# Minibinder variants against a YhcH/YjgK/YiaL family protein

The target is a YhcH/YjgK/YiaL family protein from *Halodesulfovibrio*.

Target sequence: MIVDILENIDTYECLSPHFATAFEFMRRTDLATLPDGQYEIDGRTVFATVFRGQGKKATEAKMEAHNEYIDIQFVLQGTEKMGWKARSTMSSVAEEPEEYPDVFFYDEEPVSWSTVQSGAYAIFFPEDAHMPLISDGEIHKVIIKVAVA

Starting binder sequence: RRRAVRRLRRRLRRLRRRYPTAARSDRGPDPVDPADLPDDLRELAEEALELGSDDGVSVSRAEFDGRPRVVFRFRNEKSGSHPFRPFAFELD

All structures and binding outcomes here are computed predictions, and experiments might show something different.

## 1. G80N and P83V

Q: What do G80N and P83V together do to target engagement?

A: They are predicted to weaken it greatly. In the starting binder's loop, G80 hydrogen-bonds through its backbone to target E64, and P83 rests against target T49, F51 and I143. The mutant cannot be placed reliably. The loop may need glycine's flexibility, proline's rigid ring or both, but neither edit is tested alone.

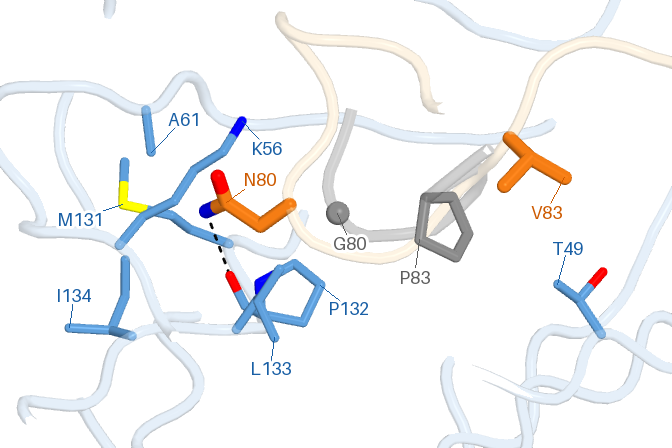
G80N and P83V near target T49, K56 and L133, with old side chains gray, new ones orange and target residues blue. Dashes in these pictures mark polar contacts in a single prediction; only those that persist from model to model count as bonds in the text.

## 2. R73M

Q: Is the R73M mutant worse at binding than the parent sequence, which is still the starting design?

A: Yes, it is predicted to be worse. R73, on the binder's second strand, lies against target G37. Methionine keeps a long side chain but has no charge, and the mutant's position on the target becomes uncertain.

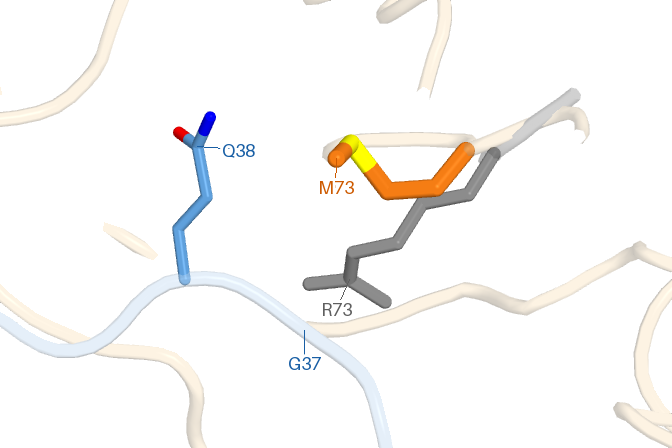
R73M beside target G37 and Q38.

## 3. R73Q

Q: True or false: relative to the parent sequence, R73Q would favor binding?

A: False; it is expected to disfavor binding. Again, no dependable bound structure emerges. Since neither nonpolar methionine nor polar glutamine can stand in beside target G37, arginine's reach or positive charge may matter.

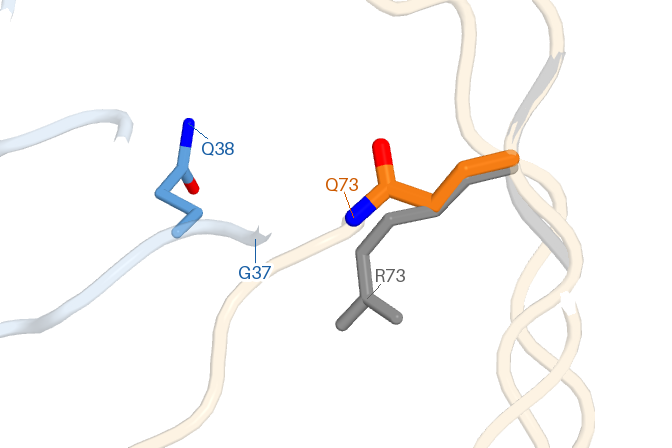
R73Q beside target G37 and Q38.

## 4. K78Q

Q: How does K78Q affect affinity for the target?

A: Predicted affinity increases, and this mutant becomes the parent sequence. In the binder's loop, K78 forms a salt bridge with target E95, makes a backbone hydrogen bond to target K56 and leans on target F105. Q78 keeps only the F105 contact in this model, so the contacts alone do not explain the gain. Possibly a neutral side chain sits more comfortably near the positive K56.

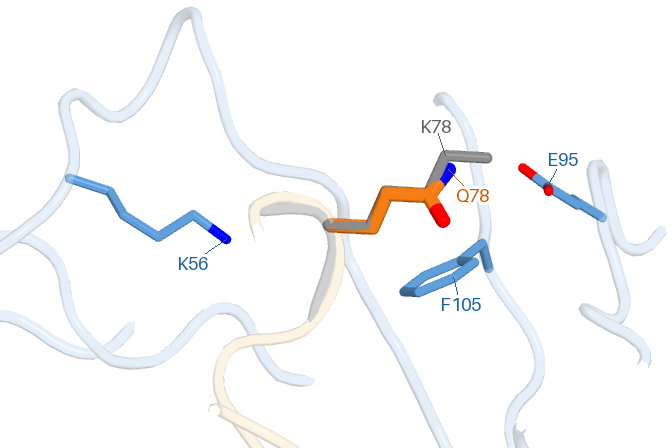
K78Q with target K56, E95 and F105.

## 5. H82D

Q: What is the consequence of H82D for target engagement?

A: Much weaker engagement is predicted. The binder's loop residue H82 nestles against target Y100 and K145, whereas the mutant has no reliable placement. Aspartate might seem a good partner for lysine, but it lacks histidine's ring and may be repelled by nearby target E64.

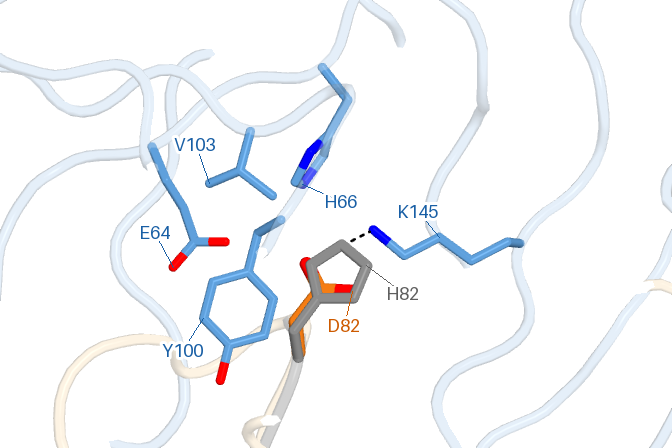
H82D among target E64, H66, Y100, V103 and K145.

## 6. P29R

Q: Does the P29R mutant bind less well than the parent sequence?

A: Yes, its modelled binding is far worse. P29, in another binder loop, sits against target P35 and Y39. With arginine there, the bound arrangement is uncertain. Proline stiffens loops and fits well against aromatic rings, and a long, flexible, charged replacement may do neither job here.

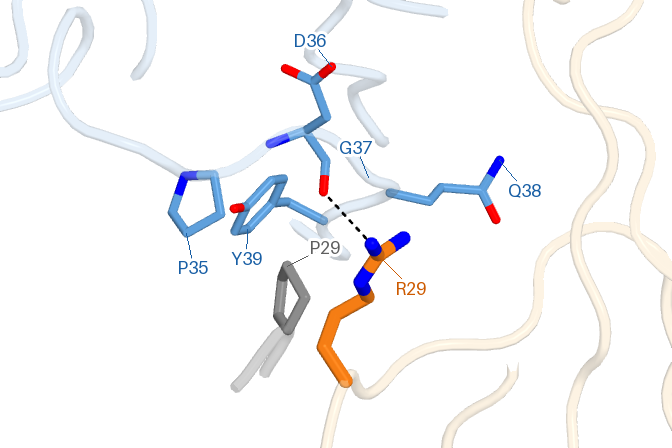
P29R beside the target stretch from P35 to Y39.

## 7. S25H

Q: True or false: S25H would improve binding over the parent sequence?

A: False; binding is predicted to weaken. Binder loop residue S25 only grazes target E40. H25 lies against target Q38, hydrogen-bonds to its backbone and forms a backbone-to-backbone hydrogen bond with E40. These added contacts do not explain the loss, and they show that a fuller interface need not rank higher.

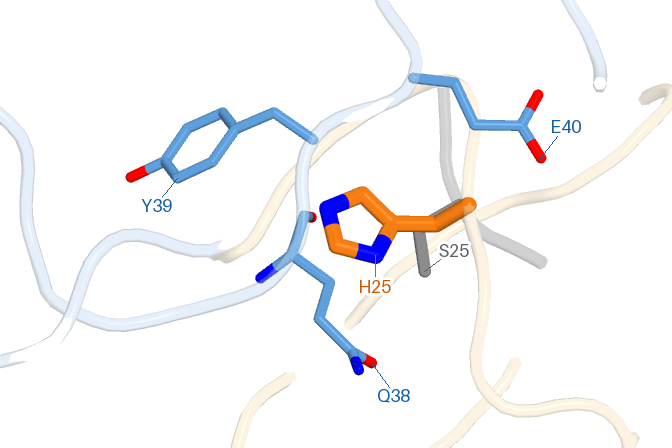
S25H with target Q38, Y39 and E40.

## 8. G80Q and R85M

Q: What effect do G80Q and R85M together have on affinity?

A: Computed affinity falls sharply. In the parent sequence, the backbone of G80 bonds to target E64. R85, on the binder's third strand, forms a salt bridge with target E99 and both touches and hydrogen-bonds to target Y100. The mutant yields no trustworthy complex. As in the first mutant, losing glycine may distort or crowd the loop, but the accompanying edit prevents a firm conclusion.

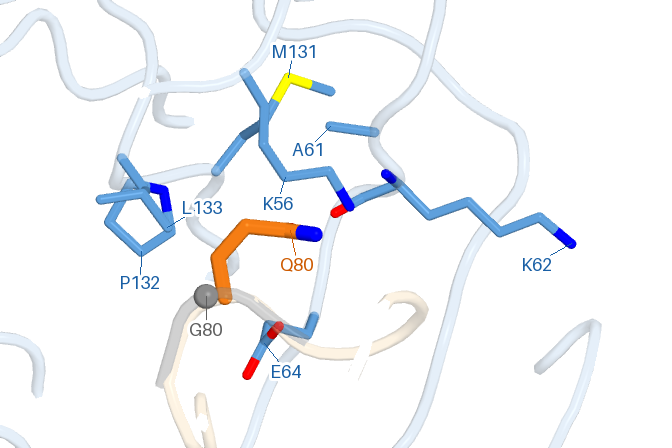
G80Q near target K56, E64, P132 and L133.

## 9. R85I

Q: What happens to target engagement with R85I?

A: It is predicted to become much stronger, and R85I joins K78Q in the parent sequence. Isoleucine gives up the salt bridge to target E99 and the hydrogen bond to target Y100, but stays against that tyrosine. Meanwhile R9, on the binder's first helix, pairs with E99. A compact nonpolar side chain may suit the ring while another arginine takes over the charge pairing.

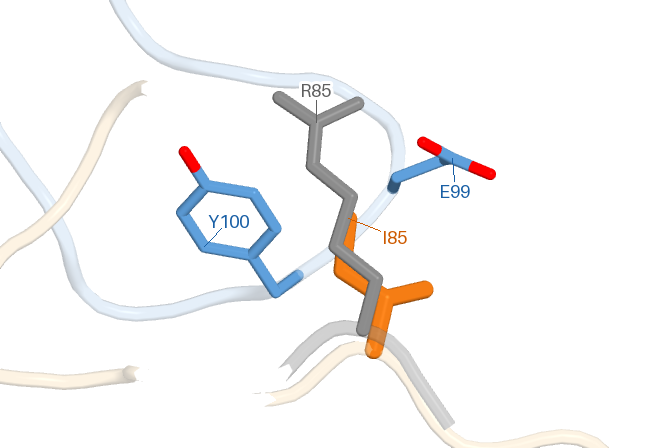
R85I beside target E99 and Y100.

## 10. R24A

Q: Is the R24A mutant a poorer binder than the parent sequence?

A: Yes, it is modelled as poorer. Binder loop residue R24 lies along target E40 and R44, forming a salt bridge with E40. Alanine merely brushes target Q38 and R44. The lost packing and charge pairing apparently outweigh any relief from separating two positive arginines.

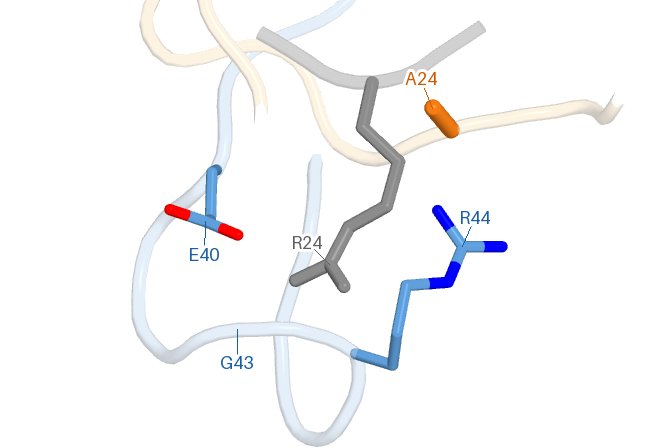
R24A with target E40, G43 and R44.

## 11. I85L

Q: True or false: compared with the parent sequence, I85L would favor binding?

A: False; a large loss of binding is predicted. Binder I85 rests on target Y100, while the leucine mutant cannot be positioned with confidence. Nonpolar character alone therefore seems insufficient. Isoleucine branches closer to the backbone, which generally favors strands and may give a better fit here.

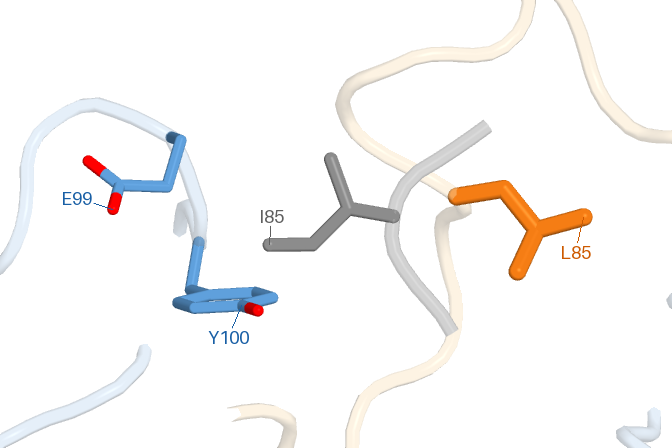
I85L beside target E99 and Y100.

## 12. E77D

Q: How does affinity respond to E77D?

A: Predicted affinity drops steeply. Either residue at this binder loop position hydrogen-bonds through its backbone to target K56. Elsewhere, binder R75 loses its contact with target F51, while binder S25 gains a backbone hydrogen bond with target E40 and binder P29 meets target P35. The shorter side chain may shift the fit, though the local contact does not account for so large a loss.

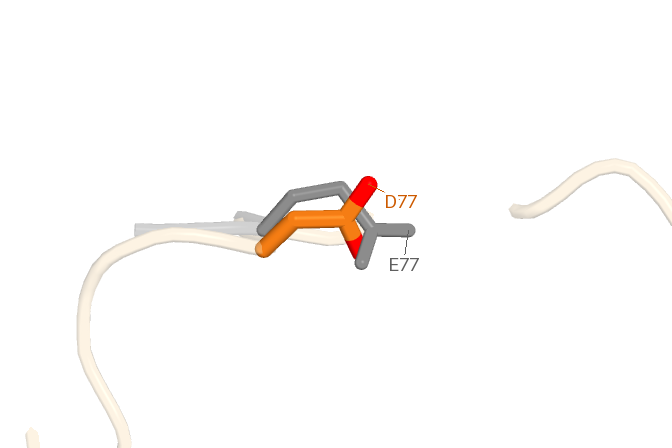
E77D, with no target residue close enough to be drawn.

## 13. S81K

Q: What does S81K mean for target engagement?

A: Engagement is expected to be far weaker. Binder loop residue S81 hydrogen-bonds to target E64, D71, Q73 and H130, and the mutant has no convincing bound structure. Although lysine complements acidic residues in charge, it is probably too long for a pocket that accommodates serine's small hydroxyl.

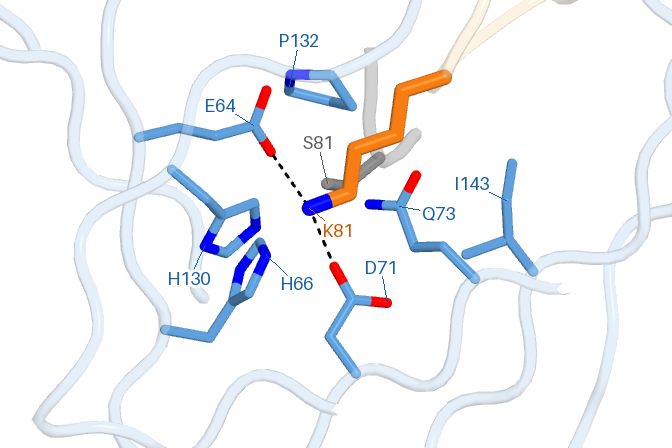
S81K among target E64, D71, Q73 and H130.

## 14. H82W

Q: Is the H82W mutant worse at binding than the parent sequence?

A: Yes, far worse in the prediction. In the current parent sequence, H82 contacts target Y100, V103 and K145, with a hydrogen bond to K145. The mutant docks differently, with W82 against target Q38 and T49 and its backbone bonded to T49. Together with H82D, this suggests that the site suits histidine's particular size and polarity.

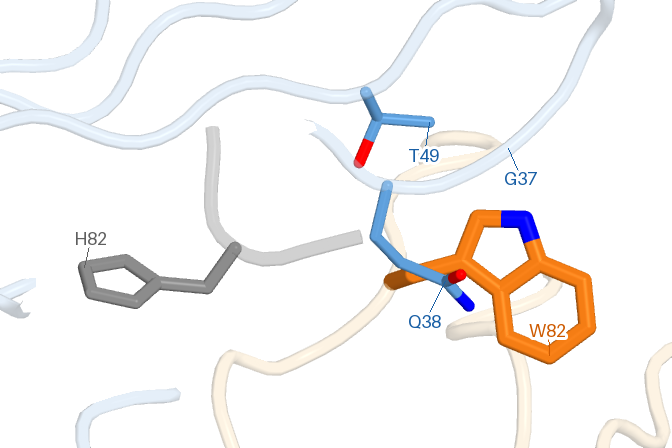
H82W near target G37, Q38 and T49, with the old binder laid onto the new pose.

## 15. A23P and E77K

Q: True or false: relative to the parent sequence, A23P with E77K would favor binding?

A: True; predicted binding improves, and both loop edits are kept. Binder position 23 still only skims target Q38, and position 77 retains its backbone hydrogen bond to target K56, so these contacts leave the gain unexplained. Proline may steady its loop, or lysine may suit this generally acidic target, but neither edit can be credited separately.

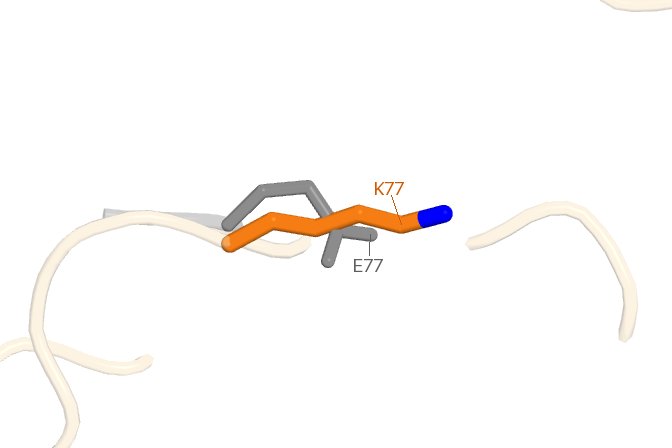
E77K, with no target residue near enough to be drawn.

## The final design

The best-ranked design carries A23P, E77K, K78Q and R85I. It is predicted to bind far better than the start, with a confidently modelled interface.

Final binder sequence: RRRAVRRLRRRLRRLRRRYPTAPRSDRGPDPVDPADLPDDLRELAEEALELGSDDGVSVSRAEFDGRPRVVFRFRNKQSGSHPFIPFAFELD

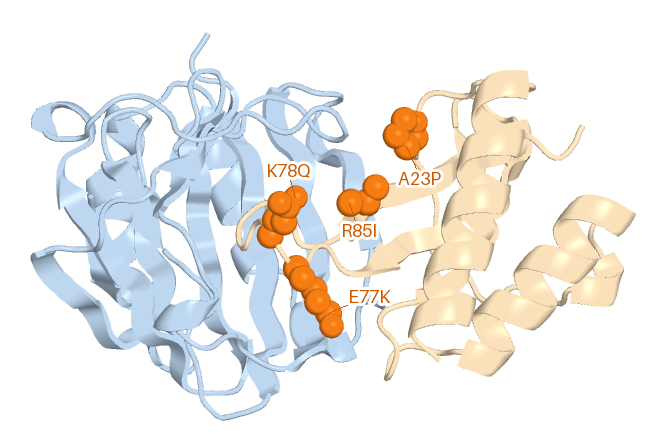
The final complex, with the target pale blue, the binder pale orange and side chains that differ from the start as orange spheres.

## What this target wants from a binder

The predictions favor an interface carried mainly by binder positions 75 to 85. Small residues supply its polar center: S79, G80 and S81 hydrogen-bond to target E64, and S81 also reaches target D71, Q73 and H130. Binder P83 and F84 lay nonpolar rings against target T49 and F51. Neutral glutamine is preferred to lysine at 78, beside target F105, while histidine at 82 and isoleucine at 85 suit target Y100.

Around this core, the predictions favor keeping binder R24 against target E40, binder P29 against target Y39 and binder R73 against target G37. The binder's R9 and R13 pair with target E99, and its P23 and K77 are favored in combination.

The predictions argue against lysine at binder position 81, aspartate or tryptophan at 82, and histidine at 25. Replacing G80 looks risky, though it is tested only alongside other edits. Even the conservative I85L and E77D carry large predicted penalties, so side-chain shape appears to matter as well as chemical class.